# Mutations in an antibody Fv modelled against a DUF465 domain-containing protein

Target, a DUF465 domain-containing protein from Pseudomonadota: MRDKIDTECFREYAKLRELRINHRDLDDLIDRLSHDPLVDQLRIRRLKKRRLILKDMITRLESDIIPDLDA

Starting Fv: VH: QVQLPESGPRLVKPSETLSLTCSVSGESINNVFDYWTWIRQHPGKGLEWIGNIDLSGDTDYSPSLKTRLTISIDTSKNQFYLRLNSATAADTAVYYCARWQDQDYIIYRGVSVEYVWGQGTTVTVSS VL: DIVMTQSPLSLPVTPGEPASISCRSSQSLRDSRGDNGLDWYLQKPGQSPQLLIYLASNRASGVPDRFSGSGSGTYFTLKISRVEAEDVGVYYCMQNLQEPPTFGQGTKVEIK

The predicted pose of the binder on its target:
């Protein structure tokens, strides 16, 4: 029981770390592309939508693992 | 490793709907930088991109197919789908599902692009 | 649609020797950053296609360094520095700059 619970918790923290890294990297990419006047605005809009989805995924997983988080 | 088996009817009658399922195993459909893609290989004509869907549900369709084409995704089943209405003999092909990736993002992260293709399934449209 | 034209369509090779395949696009594949949206695939006999090269010159994960891509704009080359028996199959170039992505007709590489 305890080993099974610890394994699931570790996987959830590892996933959360991965999602946070992806969100930060996407945020940086959007910022760089937004300063390029030649970049297609439709592409930037799609990247921003992905950033919102990542944020929602992070928020849901934080709620499941880490109670009392400041949003 | 990631595997992408395709499944669905191998024989489709003209005017009927061609429907395929790609079942993703070895990873979850949970990465916003992946493009869940359908490609087909025609006898004697080579490869043709059909379309893709991302985790947000945004789709891109081949202009030649888009009036007949629906691609959808079900993350709870870890599957994505191809539906091509009004099939004709020209739709006879080997159909592949694939996980492609946003190349700009992957290169920004400094890692290699990893595309994964399914084994392919032959669909014949014949009267 | 961007038309991709490969040459040659058939390429008999001797193991240990170099090989070269060219791909021409009907429009420039250069994007606003100067990157070229050109990928190379190998389809070995009985297998699905596998990505070799992306953005004209970057090797995909696990691809041996005997494979190299070069070119810009409308003309691109895939080179195999020393062909091995396992390199047989059909090679495709694909543009990934504009929708729809489009493929060349393929180059069949086989041992003499």
């Amino acid at each position: 029981m305890r080993d099974k619970i610890d394994t699931e918790c570790f996987r959830e923290y590892a996933k959360l770390r991965e999602l946070r890294i992806n969100h930060r990297d996407l945020d940086d990419l959007i910022d760089r592309l937004s300063h390029d006047p030649l970049v297609d605005q439709l592409r930037i809009r799609r990247l921003k939508k992905r950033r919102l989805i990542l944020k929602d995924m992070i928020t849901r997983l934080e709620s499941d693992i880490i109670p009392d988080l400041d949003a | 490793q990631v595997q992408l088996p395709e499944s669905g009817p191998r024989l489709v009658k003209p005017s009927e709907t061609l429907s395929l399922t790609c079942s993703v195993s070895g990873e979850s459909i949970n990465n916003v930088f992946d493009y869940w893609t359908w490609i087909r290989q025609h006898p004697g004509k080579g490869l043709e991109w059909i379309g893709n869907i991302d985790l947000s549900g945004d789709t891109d369709y081949s202009p030649s197919l888009k009036t007949r084409l629906t691609i959808s995704i079900d993350t709870s089943k870890n599957q994505f789908y191809l539906r091509l209405n009004s099939a004709t003999a020209a739709d006879t092909a080997v159909y592949y599902c694939a996980r492609w990736q946003d190349q700009d993002y992957i290169i920004y992260r400094g890692v290699s692009v990893e595309y994964v293709w399914g084994q392919g399934t032959t669909v014949t449209v014949s009267s | 649609d961007i038309v991709m034209t490969q040459s040659p369509l058939s390429l008999p090779v001797t193991p240990g020797e170099p090989a070269s395949i060219s791909c021409r696009s009907s429009q420039s594949l250069r994007d606003s950053r100067g990157d070229n949206g050109l990928d190379w695939y190998l389809q070995k006999p009985g297998q699905s296609p596998q990505l070799l090269i992306y953005l004209a010159s970057n090797r995909a994960s696990g691809v041996p360094d005997r494979f190299s891509g070069s070119g810009s704009g409308t003309y691109f080359t895939l080179k195999i520095s020393r062909v091995e028996a396992e390199d047989v199959g059909v090679y495709y170039c694909m543009q990934n700059l504009q929708e729809p992505p489009t493929f060349g007709q393929g180059t069949k590489v086989e041992i003499k």

The site is a largely helical surface. Basic R43, R46, K49 and R50 lie beside nonpolar L26, L29, I53 and L54, with N22, D25, D28 and R32 along one side. The starting Fv reaches it mainly through the heavy-chain CDRs.

Antibody residues carry the prefix H: (heavy) or L: (light), and target residues carry none. Numbering is sequential along each chain and follows no antibody scheme. Each step mutates the parent sequence, the best design up to that point. All structures, and all gains, losses and ties, are computed rather than measured.

## 1. H:V32E/H:Y35D/H:D102N/L:S32Y

In CDR-H1, H:V32 lies against R50, I53 and L54, and both its backbone and H:Y35 hydrogen-bond to R50. H:D102 in CDR-H3 forms a salt bridge with R50, and L:S32 in CDR-L1 touches L38.

The variant scores below the parent and is dropped. It cannot be placed reliably on the target. Disturbing several partners of R50 at once may be responsible, though no mutation can be singled out.

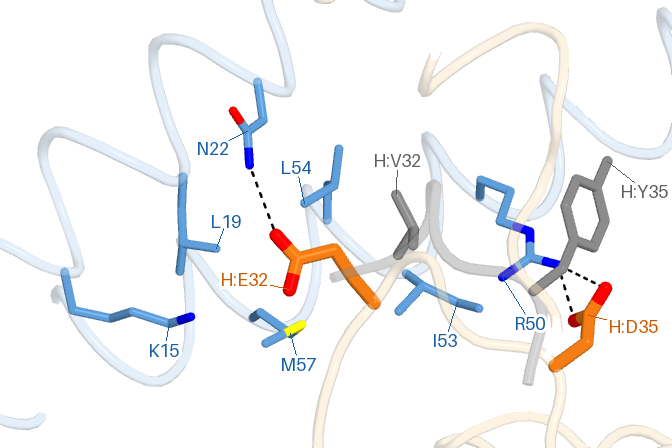
H:V32E and H:Y35D near R50, I53 and L54, with old side chains in gray, new ones in orange and target residues in blue. Dashes in these pictures mark polar contacts in a single prediction; the text goes by what most predictions agree on, which may be fewer bonds.

## 2. H:D102S/H:D104N

These CDR-H3 aspartates form salt bridges with R50 and R43, respectively.

Predicted binding is reduced, and the parent stands. The model settles on no dependable binding mode. Serine and asparagine can hydrogen-bond but are uncharged, so the loop probably loses attraction to the arginines.

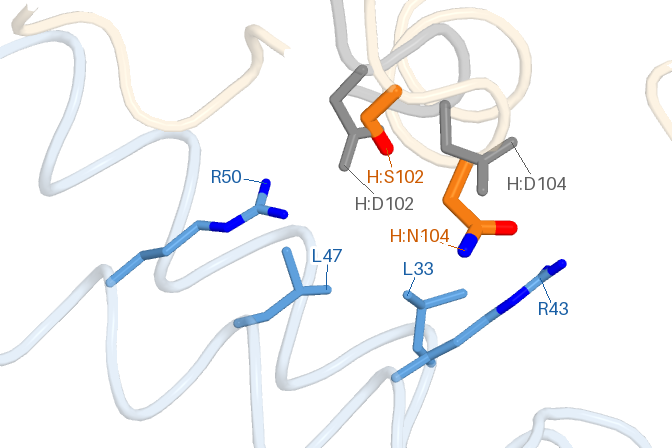
H:D102S and H:D104N with R43, L47 and R50.

## 3. H:Y35F/H:D60N/H:Y105M/H:Y108R

H:Y35 hydrogen-bonds to R50, and H:D60 in CDR-H2 pairs with R46. In CDR-H3, H:Y105 hydrogen-bonds to N22 and touches D25 and L29, while H:Y108 covers D25, D28, L29 and R32.

The variant scores level with the parent and is not adopted. H:F35 still rests on R50, H:N60 hydrogen-bonds to R46, and H:M105 meets D25, L26 and L29. H:R108 touches L29 but brings positive charge near R32. These partial substitutes may preserve enough contact, or gains may mask losses.

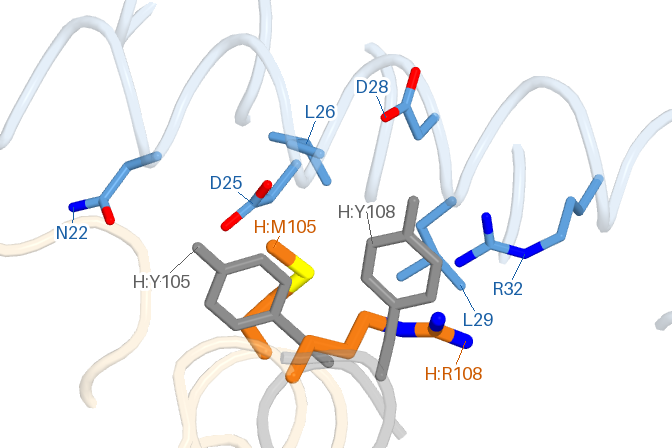
H:Y105M and H:Y108R beside D25, L26, L29 and R32.

## 4. L:G37L

L:G37 sits in CDR-L1 and has no persistent contact with the target.

Predicted binding is improved, and the variant becomes the parent sequence. The leucine also stays clear of the target, but heavy-chain contacts shift: H:N30 gains M57, H:V32 gains L26 and H:F33 gains D25, while some others lapse. Replacing a flexible glycine may help the loops settle, an indirect effect that the contacts cannot establish.

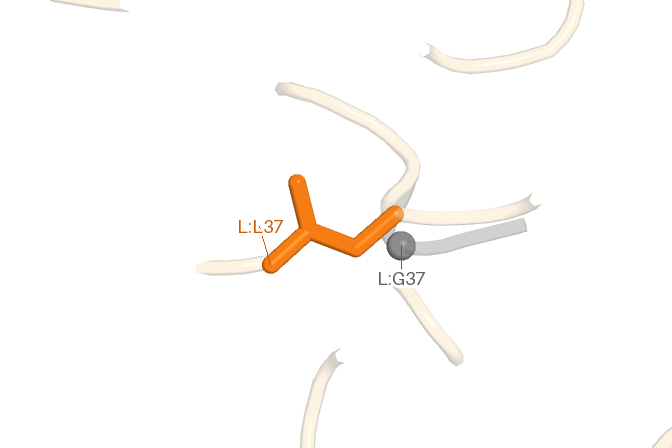
L:G37L, with the old binder superposed on the new pose and no target residue near enough to draw.

## 5. H:S56A/H:W100M

H:S56 in CDR-H2 leans on K49. H:W100, at the base of CDR-H3, does not engage the target.

The modelled interface improves, and both mutations are carried forward. H:A56 keeps the K49 contact and adds a backbone hydrogen bond, whereas H:M100 remains out of contact. A methyl group may suit the aliphatic stem of the lysine, but the methionine could also contribute from within the antibody.

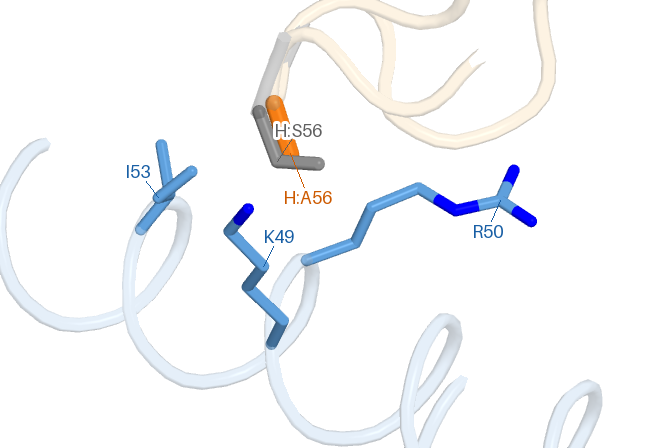
H:S56A with K49, R50 and I53.

## 6. H:D104L

In the current parent, H:D104 forms a salt bridge with R43 and touches L29 and L33.

Predicted binding is essentially unchanged, so the aspartate stays. Leucine lies against L33 and R43, and H:Y108 gains contact with L29 and L33 while losing its hydrogen bond to D28. New nonpolar contact plausibly offsets the lost charge pair.

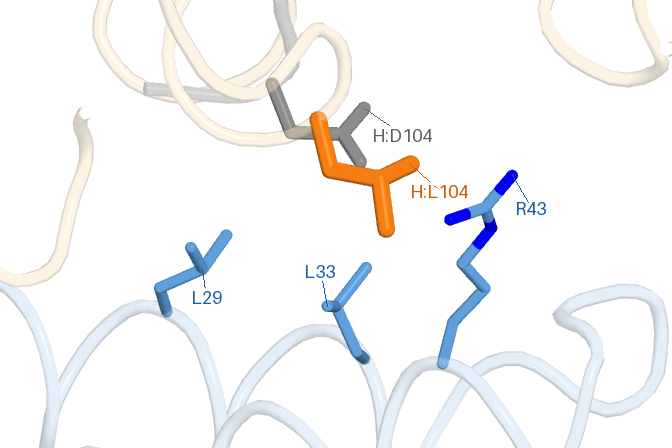
H:D104L among L29, L33 and R43.

## 7. H:F33L

The ring of H:F33 in CDR-H1 spans N22, D25 and L26.

This variant scores far below the parent and is discarded. Leucine only grazes L26, and neighbouring H:V32 loses its own contact with that residue. Hydrophobicity alone appears insufficient here, since the broad, flat ring covers a stretch of helix that the smaller side chain does not.

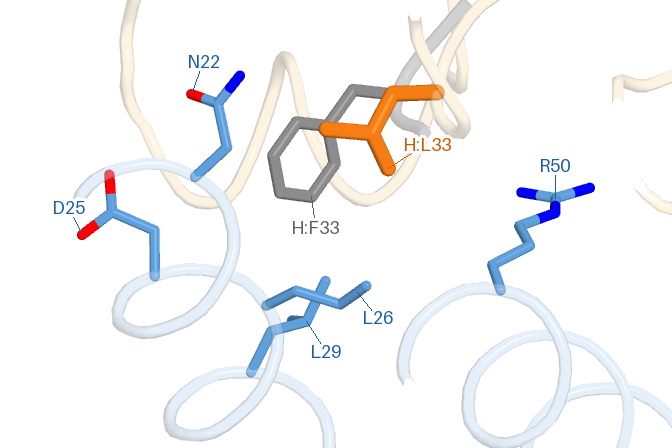
H:F33L facing N22, D25 and L26.

## 8. H:N30D/H:Y105I/H:Y108L/H:Y115A

H:N30 in CDR-H1 touches M57. In CDR-H3, H:Y105 touches D25, H:Y108 lies over D25, D28 and R32 with a hydrogen bond to D28, and H:Y115 has no lasting target contact.

The combination scores above the parent and replaces it. H:D30 keeps M57 and gains a salt bridge with K15. H:L108 covers D25, D28, L29 and R32, H:I105 only brushes D25 and L29, and H:A115 stays out of contact. H:R109 also gains a hydrogen bond to N22. The added charge pair and the leucine's fit are plausible contributors, but neither is tested alone.

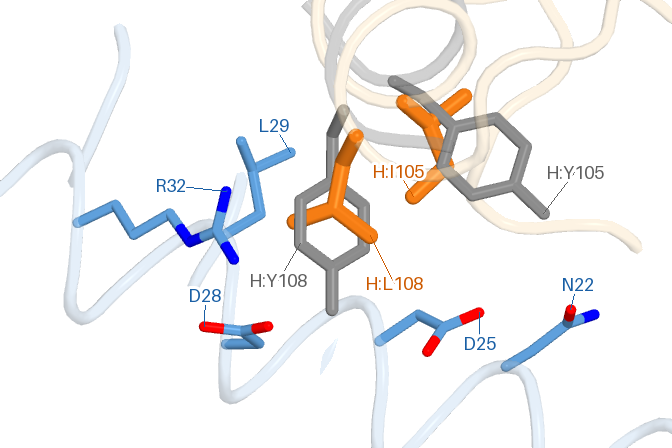
H:Y105I and H:Y108L with N22, D25, D28, L29 and R32.

## 9. H:D102L/H:I105Q

H:D102 now pairs with R43, and H:I105 lightly contacts D25 and L29.

The modelled interface deteriorates, and neither mutation is kept. H:L102 makes only marginal contact with L29, and H:Q105 leaves the target. The hydrogen bonds from H:Y35 to R43 and from H:R109 to N22 also disappear. Losing a salt bridge with little nonpolar contact in return is a likely cost, although the glutamine may share the blame.

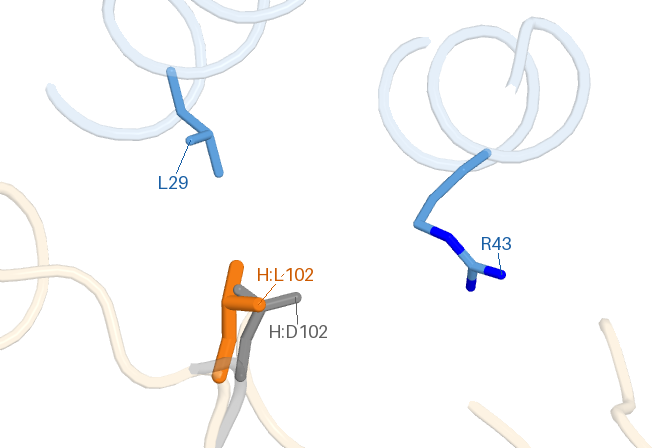
H:D102L with L29 and R43.

## 10. H:F33R/H:D54W/H:D58Y/H:D60W

H:F33 covers N22, D25 and L26. The CDR-H2 aspartates H:D54, H:D58 and H:D60 form salt bridges with R50, K49 and R46, respectively.

Predicted binding is sharply reduced, and the parent is retained. No credible bound arrangement emerges. Bulky aromatics remove the negative charge facing the basic helix and may crowd it, while the loss of the H:F33 ring probably adds to the damage.

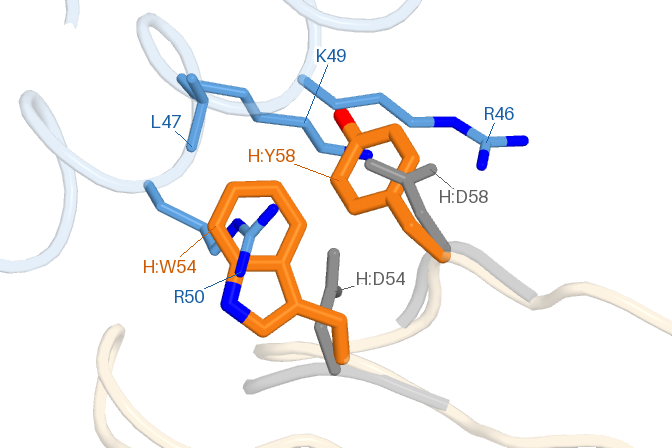
H:D54W and H:D58Y near R46, K49 and R50, with the variant superposed on the earlier design's pose.

## 11. H:D104I

H:D104 touches L29 and retains its salt bridge with R43.

The variant scores well below the parent and is set aside. Isoleucine scarcely reaches L29 or R43, and H:L108 loses D25 and D28. Unlike leucine in step 6, it seems to give up the charge without compensating contact. Its β-branched shape may fit poorly, but the parent has also changed at nearby H:105 and H:108, so the two steps are not strictly comparable.

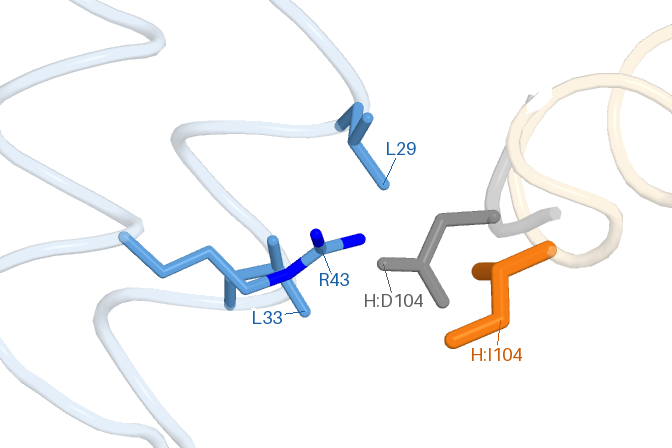
H:D104I with L29, L33 and R43.

## 12. H:T59V

H:T59 in CDR-H2 hydrogen-bonds to R46 through its backbone.

Predicted binding is about the same, and threonine remains. Valine keeps the bond, as expected when a side chain of similar shape is swapped in and the contact belongs to the main chain.

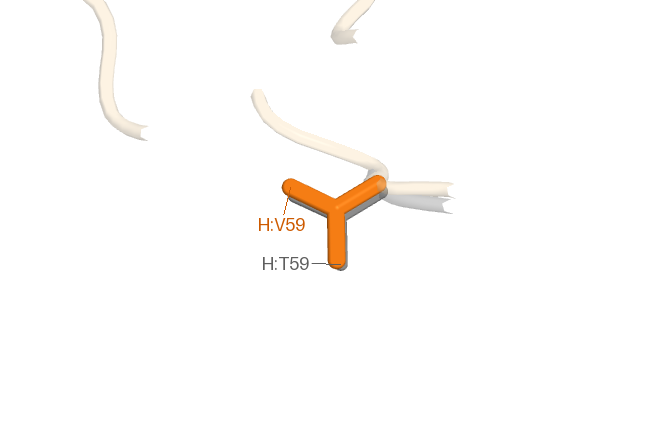
H:T59V, with no target residue near enough to draw.

## 13. H:F33A

This mutation trims the ring lying over N22, D25 and L26 to a methyl group.

The modelled interface deteriorates markedly, so phenylalanine is kept. Alanine does not hold contact with the target, H:V32 loses its side-on contact with R50, and H:L108 loses R32. New contacts from H:L55 and H:D102 to R50 do not make up the deficit. Together with step 7, this suggests that the ring anchors the interface.

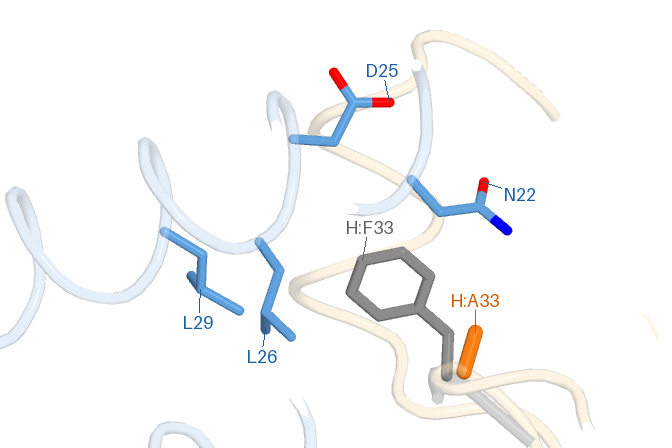
H:F33A opposite N22, D25 and L26.

## 14. H:D60P

H:D60 forms a salt bridge with R46.

The variant scores far below the parent and is not taken further. Proline makes only slight contact with R46, which pairs with L:E99 instead, and CDR-H1 loses contacts with D25, L26 and R50. Asparagine, which kept a hydrogen bond, was tolerated within the step 3 combination. The penalty may therefore reflect the loss of any polar partner at this position, or proline's constraint on the backbone, more than charge alone.

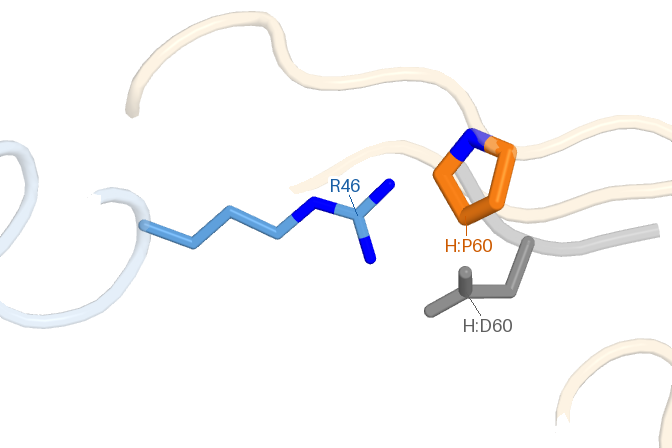
H:D60P beside R46.

## 15. H:A56S/H:D58S/H:L108G/L:S32D

H:A56 touches K49, and H:D58 pairs with K49 while resting on R46. H:L108 covers D25, D28, L29 and R32, and L:S32 hydrogen-bonds to D36.

Predicted binding is greatly reduced, leaving the parent in place. The pose of the variant is too uncertain to assign contacts. The set removes a salt bridge and a nonpolar side chain and may place like charge near D36, any of which could contribute.

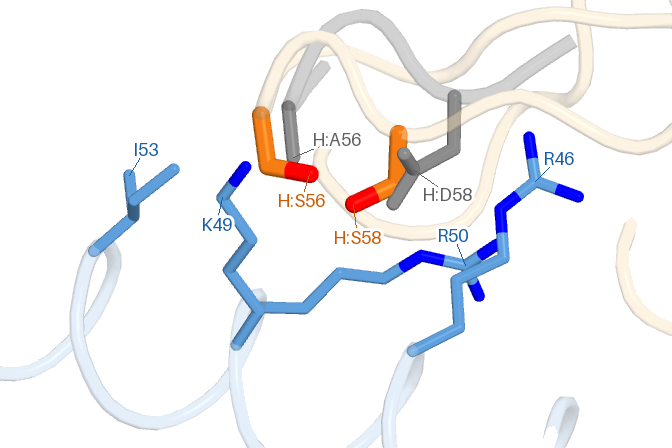
H:A56S and H:D58S with R46, K49, R50 and I53.

## 16. H:L55G/H:D102E

H:L55 in CDR-H2 rests on I53, and H:D102 pairs with R43.

The pair scores far below the parent and is rejected. Glutamate preserves the R43 salt bridge, but glycine loses I53. Also lost are the contacts of H:D30 with K15, H:Y35 with R43 and H:L108 with D28. Removing the leucine may loosen CDR-H2, or the longer acid may displace its neighbours; this step cannot distinguish the two.

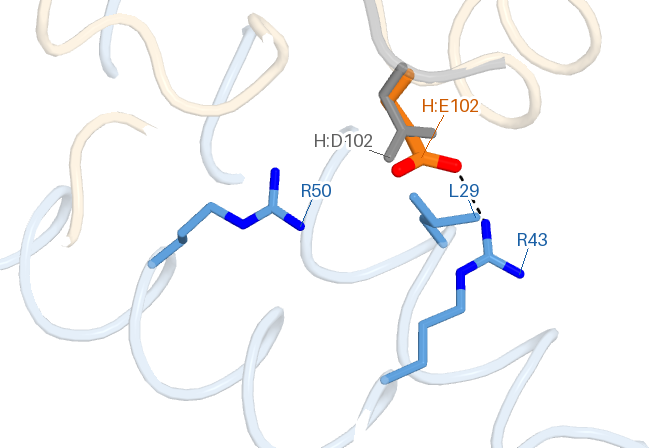
H:D102E with L29, R43 and R50.

## 17. H:Y35N/H:D58N/H:D102E/H:R109Q

H:Y35 hydrogen-bonds to R43 and R50, H:D58 pairs with K49, and H:D102 pairs with R43. H:R109 in CDR-H3 hydrogen-bonds to N22 and forms a salt bridge with D25.

The modelled interface deteriorates, and the parent is kept. H:N35 bonds only to R50, H:N58 merely touches K49, and H:Q109 hydrogen-bonds to N22 and D25. H:E102 switches to R46 and R50, while H:D30 loses K15. The new charge pairs apparently do not replace those lost across the site.

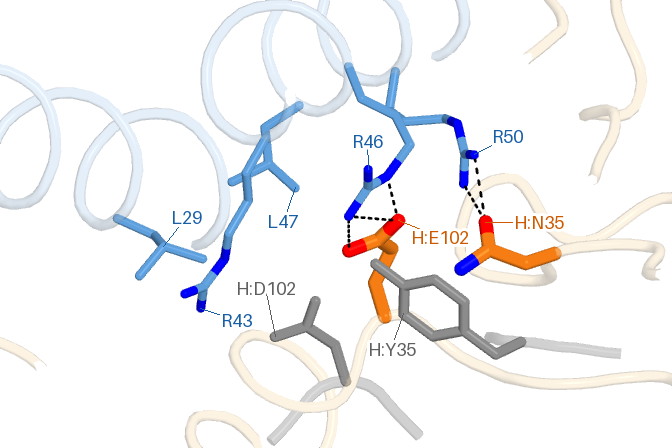
H:Y35N and H:D102E among R43, R46, L47 and R50.

## 18. H:V113A

H:V113 lies late in CDR-H3, without sustained target contact.

The variant scores on a par with the parent and is not adopted. Alanine likewise makes no contact, and the shifts elsewhere are minor, with H:R109 replacing H:L108 against D25 and H:D30 approaching the like-charged E18. The side chain here seems to matter little to the interface.

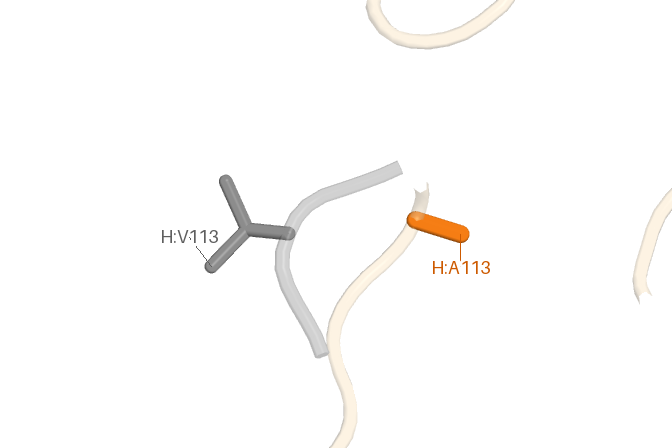
H:V113A, with the old binder superposed on the new pose and no target residue near enough to draw.

## Final design and what the target favors

The best design is the product of step 8. It carries H:N30D/H:S56A/H:W100M/H:Y105I/H:Y108L/H:Y115A/L:G37L, scores far above the starting Fv and has a confidently predicted interface.

Final Fv: VH: QVQLPESGPRLVKPSETLSLTCSVSGESIDNVFDYWTWIRQHPGKGLEWIGNIDLAGDTDYSPSLKTRLTISIDTSKNQFYLRLNSATAADTAVYYCARMQDQDIIILRGVSVEAVWGQGTTVTVSS VL: DIVMTQSPLSLPVTPGEPASISCRSSQSLRDSRGDNLLDWYLQKPGQSPQLLIYLASNRASGVPDRFSGSGSGTYFTLKISRVEAEDVGVYYCMQNLQEPPTFGQGTKVEIK

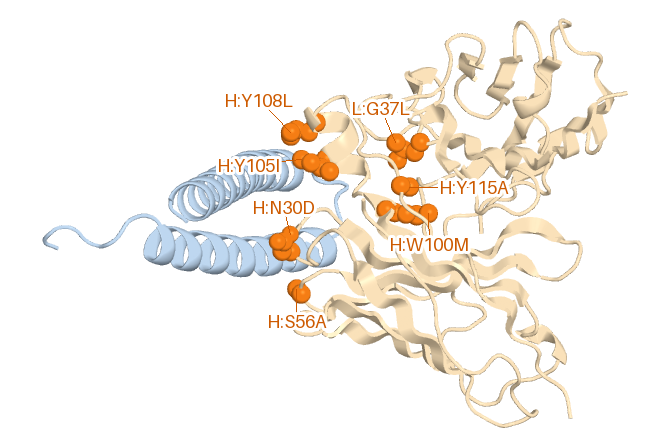
The whole final complex, with the target in pale blue, the binder in pale orange and side chains that differ from the start as orange spheres.

The predictions favor an aromatic ring at H:33 over N22, D25 and L26, the requirement best supported by single mutations. Around it they favor nonpolar side chains: H:V32 against L26, R50 and L54, H:L55 against I53, and H:L108 across L29 and its neighbours. A small residue at H:56 fits beside K49.

The basic residues are best met by acids, with H:D54 facing R50, H:D58 facing K49, H:D60 facing R46, H:D102 and H:D104 facing R43, and H:D30 facing K15. H:Y35 adds hydrogen bonds to R43 and R50, and H:R109 complements N22 and D25. Most of this evidence comes from combined mutations, and not every charge is essential, as the tie for H:D104L shows. H:59 and H:113 accept modest changes, and a residue outside the contact surface, such as L:L37, can still improve predicted binding.

The predictions argue against shrinking H:F33, placing proline at H:60 or isoleucine at H:104, and removing several acids together without supplying other contacts.